Side-chain swaps in a nanobody against an Xcc1710-like protein

The target was an Xcc1710-like domain-containing protein from Pseudomonadota, and the sequence used may represent a single domain of it.

Target sequence: MKLHQTPRPTIPLITGFGDGYLQIGERRVTRSVLIGPGVLREDWGRSALAQLTSDDFADIVAMQVQILLLGTGPNQQFPHPSLLRTLIAAGIGVEVMDTLAAARTYNILVAEGRAVAAALLLPDAAP

Starting nanobody (VHH), 119 residues: QVQLAETGGGLVQPGGARTLSCAASESISGYIAVGWYRQAPGKPRELVAEIDNDGEIEYGDSLKGRFTISRDNAANTVNLQMNNLAPEDTALYYCNAFEQIGSRLRYYWGQGTQVTVSS

Backbone model:
């Protein structure tokens, strides 16, 4: 029996990893980015965790994911729960790691069919 | 894995007071934060009060002064004193605990206790 279902959104994949950038499809992304089902936001967030507010995470609730991977830049940094208030209230799980680890984990979870988003911080470029 | 059990809900007249208590199945002294959330009919779940392991407290919008959170690490309880209750405070109240395990941020929820302020 074939089930009739709503078409699934396109899920971007991270195709390359480098110092100070991520490759997403044909795009080379050098700024913080939000990705997930039907979403690629290159205007998301800021360059560092300390610059984010809970409002930066509000759009993630609408993505209907169960897990957010938070890549905190070159080093893992743990946010206070006040930053994640909207995610906590919505019951969305959070995994925190450095950005490259989060990018690799995102691809793995997408390949497993998981409903996952990734918020990936990239510091402002420096020569 | 902590289990959280809320008590103290029920029917309250407008202007009344009520204390909610949350009993934890294990020590809460190691958690980053513990607190209370609520969900009114037709609304998203929202913060009521949170106390972190440094003793810093955050209240939901417009609740400071009417609501007071406290924690008792020896008794493994988190208490919410609610004063001057209004119909707008009618909601299912959830106890919550927040911890970090390695790379993972984990939140645990109780089943909730209903507070109904009579109309």
């Amino acid at each position: 029996m074939k089930l009739h279902q709503t078409p699934r959104p396109t899920i971007p994949l991270i195709t390359g990893f480098g110092d100070g950038y991520l490759q997403i499809g044909e795009r080379r992304v050098t700024r913080s980015v939000l990705i997930g089902p039907g979403v690629l936001r290159e205007d998301w967030g800021r360059s560092a965790l300390a610059q984010l507010t809970s409002d930066d995470f509000a759009d993630i609730v609408a993505m209907q994911v169960q897990i957010l991977l938070l890549g905190t830049g070159p080093n893992q940094q743990f946010p206070h729960p006040s930053l994640l208030r909207t995610l906590i209230a919505a019951g969305i799980g959070v995994e925190v790691m450095d950005t490259l680890a989060a990018a690799r984990t995102y691809n793995i979870l997408v390949a497993e069919g998981r409903a996952v988003a990734a918020a990936l911080l990239l510091p402002d470029a420096a020569p | 894995q902590v289990q959280l059990a809320e008590t103290g809900g029920g029917l309250v007249q407008p202007g009344g007071a009520r204390t909610l208590s949350c009993a934890a199945s294990e020590s809460i002294s190691g958690y980053i934060a513990v607190g209370w959330y609520r969900q009114a009919p037709g609304k998203p779940r929202e913060l009521v009060a949170e106390i972190d392991n440094d003793g810093e407290i955050e209240y939901g919008d417009s609740l400071k002064g009417r609501f007071t959170i406290s924690r008792d690490n020896a008794a493994n309880t988190v208490n919410l004193q609610m004063n001057n209750l209004a119909p707008e405070d009618t909601a299912l109240y959830y106890c919550n605990a927040f911890e970090q395990i390695g790379s993972r941020l984990r939140y645990y929820w109780g089943q909730g206790t209903q507070v109904t302020v009579s109309s």

Residues are numbered sequentially along each chain, without an antibody numbering scheme. The site on the target comprised a loop carrying Q76, F78, P79 and H80, a helical stretch from P81 to A89, a turn at G91 and I92, and a strand from G93 to M97. All structures and outcomes below came from computation, and no affinity was measured. Each design was made from the running best and compared with it.

1. The first design combined G102R/S103G in the binder's CDR3. G102 had only brushed the target's F78, whereas S103 had hydrogen-bonded to the target's E95 and paired backbone to backbone with V96. The short version for G102R/S103G was a prediction of far worse binding, and the starting design remained the running best. The variant could not be placed reliably on the target. Removing the serine hydroxyl may have loosened the hold on the strand, or arginine may not have suited a bend that glycine allowed, but the two effects could not be separated.

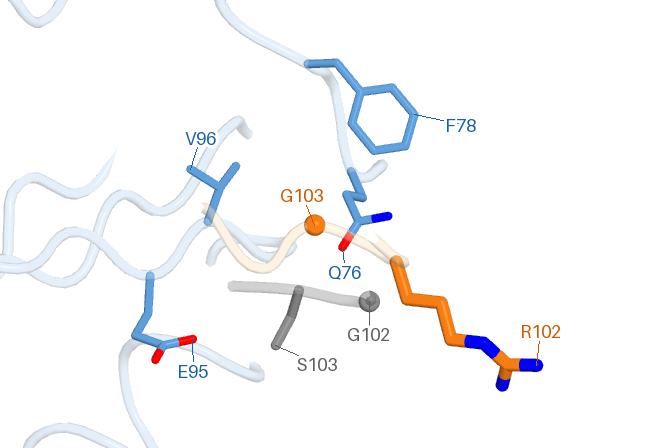
The G102R/S103G swaps are shown near target residues Q76, F78, E95 and V96, with old side chains in gray, new ones in orange and target residues in blue. Only one of the repeated predictions is pictured each time, with dashes for its possible hydrogen bonds; a bond that most other predictions lack is treated as absent in the text.

2. L105S/Y107D altered CDR3 further along. The binder's L105 had lain against the target's F78, P79, V94 and V96, with a backbone hydrogen bond to V94, while Y107 had covered I88 and I92 and bonded to the I92 backbone. Once L105S/Y107D was in the sequence, predicted affinity was much lower, and the pair was dropped. No dependable pose emerged. Small polar side chains probably covered this hydrophobic surface poorly, although neither swap could be blamed individually.

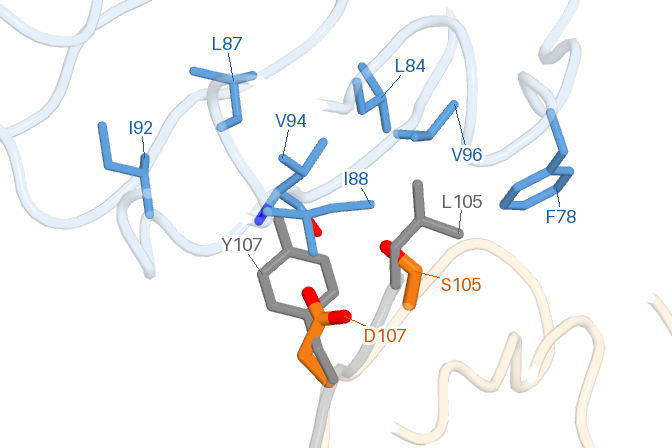
L105S/Y107D is laid onto the earlier design's pose, among target residues including F78, I88, I92, V94 and V96.

3. Y107F removed only the hydroxyl from the binder tyrosine that had touched the target's I88 and I92. The swap appeared inconsequential for predicted binding, and the running best was unchanged. F107 still rested on I88 but lost both the side-on contact and the hydrogen bond with I92. This suggested that the ring mattered more than the hydroxyl.

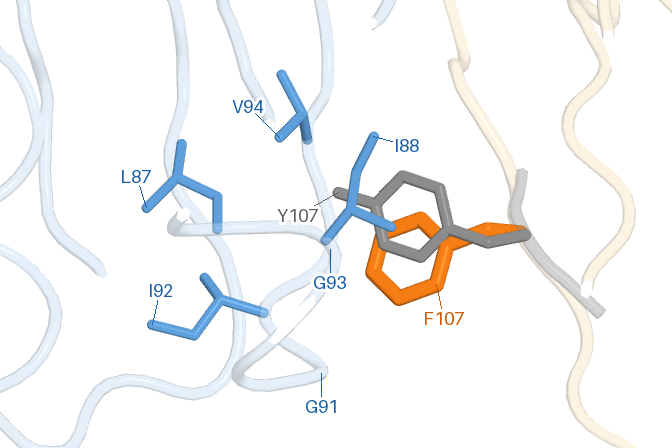
Y107F is shown beside the target's L87, I88 and G91 to V94.

4. D52S/G102L joined a CDR2 swap to one in CDR3. The binder's D52 had formed a hydrogen bond with the target's H80, and G102 had lain at the edge of F78. In short, D52S/G102L was predicted to bind far worse and was not retained. The model gave no trustworthy arrangement of the complex. Serine may have been a poorer partner for histidine than a carboxylate, or leucine may have strained the loop. As in the first design, the glycine was not replaced on its own.

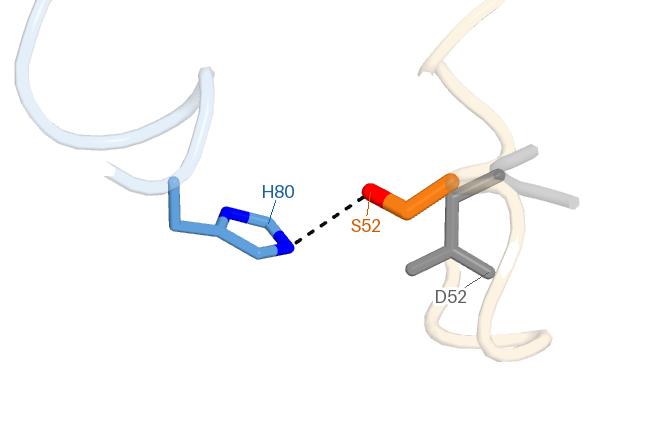
The D52S swap is shown next to the target's H80.

5. Y107I put a branched aliphatic side chain in place of the binder's ring over target residues I88 and I92. With Y107I in the sequence, computed affinity fell sharply, so tyrosine stayed. The binding geometry became uncertain. Since phenylalanine had been tolerated, hydrophobicity alone seemed insufficient, and the reach or flat shape of a ring was probably important.

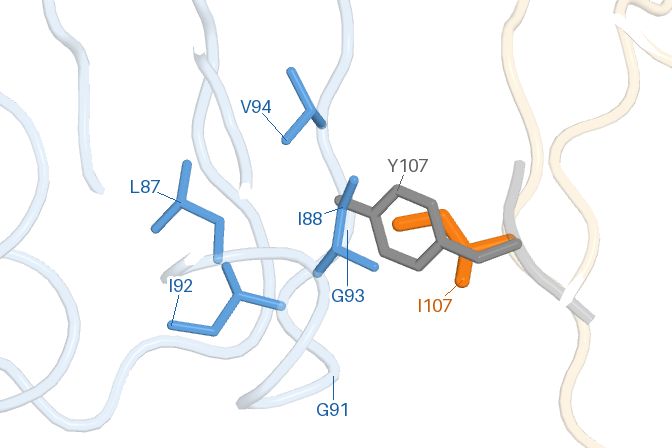
Y107I is laid onto the earlier design's pose beside the target's L87, I88 and G91 to V94.

6. Y107R offered a long, positively charged side chain where the binder's tyrosine had met the target's I88 and the I92 backbone. The swap appeared strongly detrimental to predicted binding and was discarded. No reliable pose was found. Arginine has length and a flat end, but its charge was presumably costly against a largely nonpolar patch.

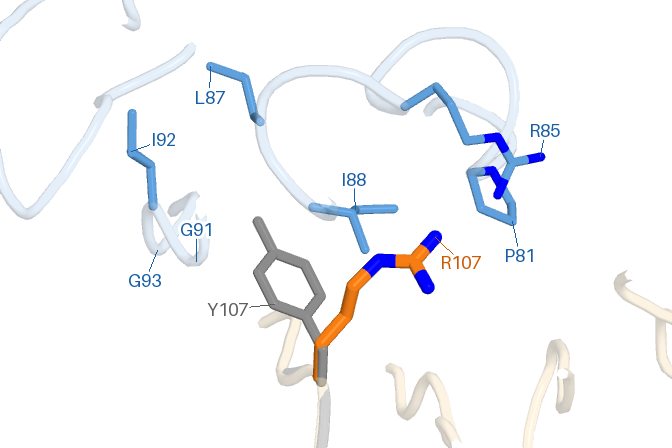
Y107R is laid onto the earlier design's pose near target residues including R85, I88 and I92.

7. Y107A cut the same binder side chain, which had spanned the target's I88 and I92, back to a methyl group. The short version for Y107A was worse predicted binding, and the running best stood. Again the complex could not be modelled with confidence. Alanine probably left I88 partly uncovered. The penalty was smaller than for isoleucine or arginine, perhaps because alanine removed the ring without adding anything ill-fitting.

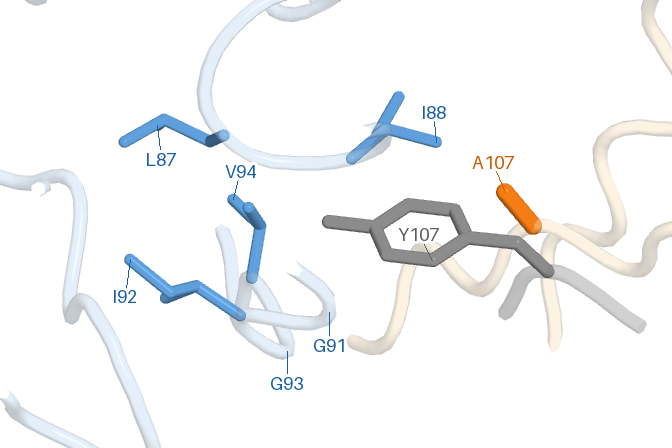
Y107A is shown with the target's L87, I88 and G91 to V94.

8. Y107K placed a flexible chain ending in an amine at the binder position facing the target's I88 and I92. Once it was present, expected affinity was far lower, and the starting design was kept. The variant had no well-defined placement. Lysine's methylene groups seemed no substitute for a ring, consistent with phenylalanine being the only replacement tolerated here.

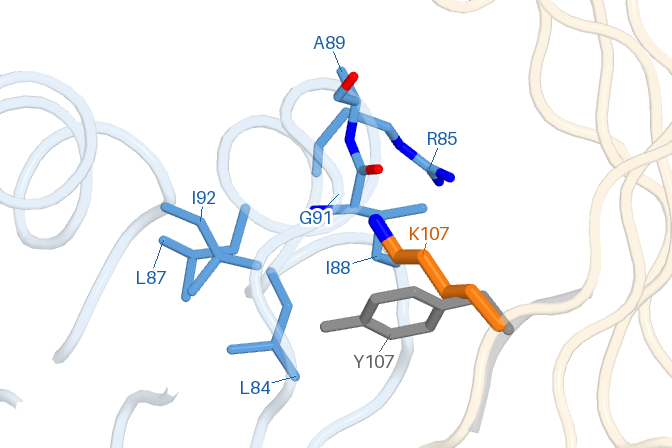
Y107K is laid onto the earlier design's pose near target residues including R85, I88 and I92.

9. F98T shrank a residue near the base of the binder's CDR3, where phenylalanine had pressed against the target's P81 and I88. The swap appeared highly beneficial to predicted binding, and this design became the running best. T98 only grazed I88, but the binder's A33 now reached P81 and its D52 lay against H80. Meanwhile, the target's R85 lost its contacts with the binder's Y37 and its salt bridge with E50. A plausible reading was that the bulky ring had held the helix away, and a smaller residue let the neighboring loops settle closer.

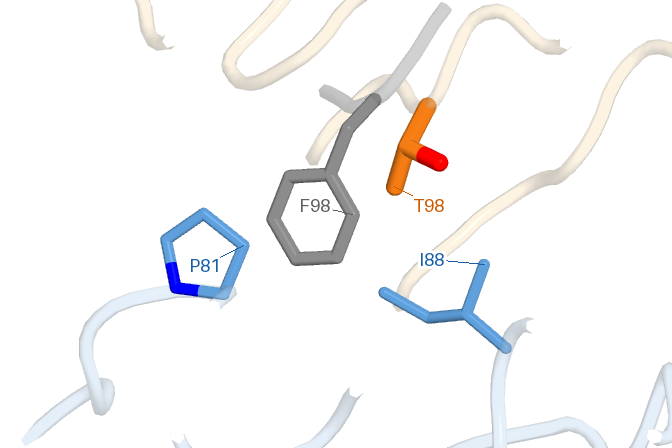
F98T is shown facing the target's P81 and I88.

10. S103T, made on the F98T background, added a methyl group to the binder serine that bonded to the target's E95 and the V96 backbone. Put briefly, S103T was predicted to bind worse, and serine was retained. T103 kept the same hydrogen bonds, so the contacts did not explain the loss. A branched side chain may have suited the local loop conformation less well.

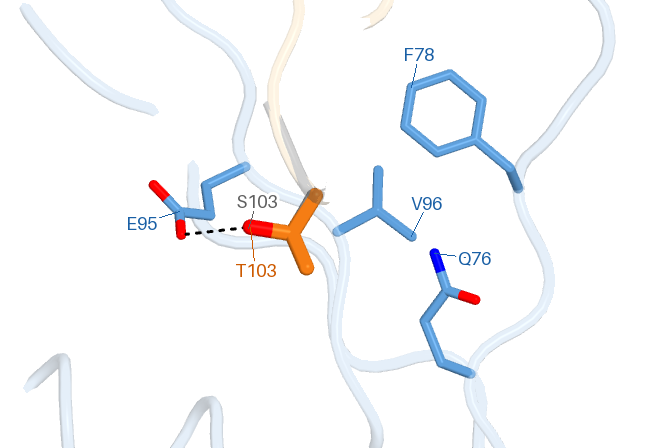
S103T is shown near the target's Q76, F78, E95 and V96.

11. Q100Y introduced an aromatic ring into the binder's CDR3, where glutamine had touched only the target's F78. With Q100Y in place, predicted affinity was higher, and the running best became F98T/Q100Y. Y100 lay against F78, P79 and V96 and hydrogen-bonded to the P79 backbone. Elsewhere, the binder's Y37 and E50 regained their hold on the target's R85, while A33 left P81 and L105 left F78. The ring probably filled the nonpolar space between the target's loop and strand more fully than glutamine had.

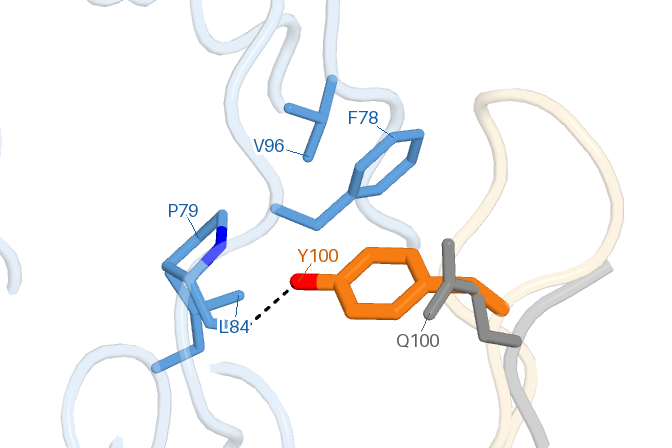
Q100Y is shown among the target's F78, P79, L84 and V96.

12. T98S removed a methyl group from the binder's T98, which by then rested against the target's P81. The swap appeared to make little difference to computed binding, and threonine stayed. S98 also touched P81. The binder's A33 returned to P81 and E50 met S82, while the links from Y37 and E50 to the target's R85 disappeared. Either small hydroxyl-bearing residue seemed adequate, in keeping with relief of crowding at this position.

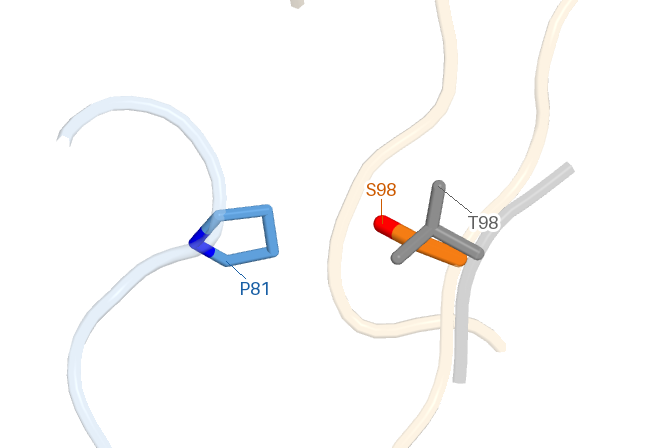
T98S is shown beside the target's P81.

13. Y100W enlarged the binder ring that had contacted the target's F78, P79 and V96 and bonded to the P79 backbone. The short version for Y100W was no real change in predicted binding, so tyrosine was kept. W100 preserved the nonpolar contacts and reached L84, but lacked the hydrogen bond. The binder's A33 gained P81, and Y37 and E50 again let go of the target's R85. Broader coverage may have offset the lost bond, suggesting that the site accepted either large aromatic residue.

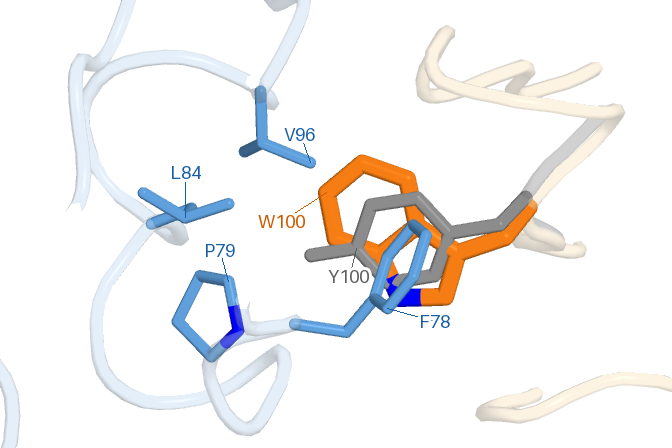
Y100W is shown among the target's F78, P79, L84 and V96.

14. I32N/R106N placed asparagines in the binder's CDR1 and CDR3. I32 had touched the target's P81, whereas R106 had made no persistent contact. Once I32N/R106N was in the sequence, modelled affinity was higher, and both swaps entered the running best. N32 still met P81, and N106 likewise had no lasting partner. The binder's A33 gained contact with P81, Y37 with I88 and R45 with the body of A89, while Y37 and E50 lost R85. The binder may have sat slightly better on the helix, but the contacts at the swapped positions did not explain the gain, and neither swap could be credited alone.

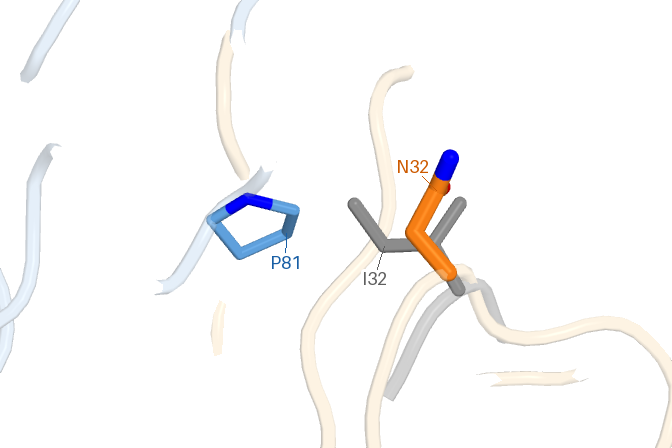
The I32N swap is shown next to the target's P81.

15. T98E/G102E added two carboxylates to the binder's CDR3, where T98 had touched the target's P81 and G102 had skimmed F78. The pair appeared detrimental to predicted binding and was not carried forward. E98 contacted P81 and I88, and E102 came only lightly against Q76 and F78. The binder's Y100 gained P81 and R104 formed a salt bridge with the target's E95, but the contacts of A33 with P81, Y37 with I88 and E50 with S82 were lost. Glutamate may have restored crowding at position 98 and put a charge on a nonpolar surface, though the loss of glycine could also have been responsible.

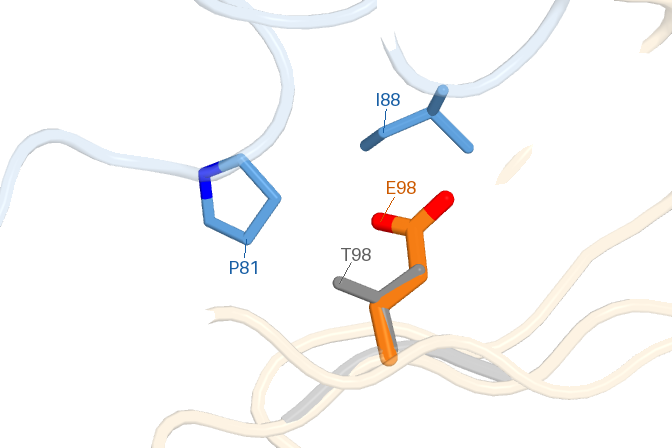
The T98E swap is shown facing the target's P81 and I88.

The best design overall was the fourteenth, carrying I32N/F98T/Q100Y/R106N. It was predicted to bind far better than the starting nanobody, and its interface was modelled with confidence.

Final sequence: QVQLAETGGGLVQPGGARTLSCAASESISGYNAVGWYRQAPGKPRELVAEIDNDGEIEYGDSLKGRFTISRDNAANTVNLQMNNLAPEDTALYYCNATEYIGSRLNYYWGQGTQVTVSS

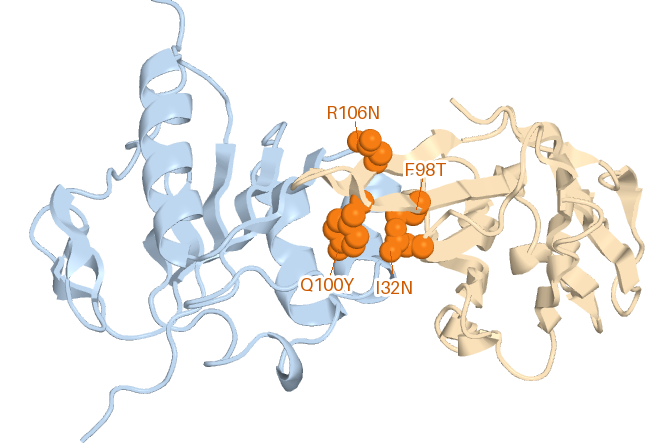
The final complex is shown with the target in pale blue, the binder in pale orange and the side chains that differ from the start as orange spheres.

The predictions favored a binder that covered the target's nonpolar loop and helix while pairing with the edge of its strand. On the binder, they favored tyrosine or tryptophan at 100, against the target's F78 and P79, and tyrosine or phenylalanine at 107, over I88. Position 98, facing P81, did best with threonine or serine, and serine was preferred to threonine at 103, beside E95 and V96. The binder's L105 supplied hydrophobic contact and backbone pairing with the target's V94, and D52 bonded to H80, though both were changed only alongside other swaps. The asparagines at 32 and 106 were likewise supported only as a pair.

Binder framework residues Y37, R45, L47 and W109 lined the helix, and E58 kept a salt bridge with the target's R85, but none was varied. The links from Y37 and E50 to R85 came and went without tracking the outcome. The predictions argued against a bulky ring at 98 and against aliphatic or charged residues at 107. More tentatively, they argued for keeping G102, since every design that replaced it fared worse, although always with a second swap present.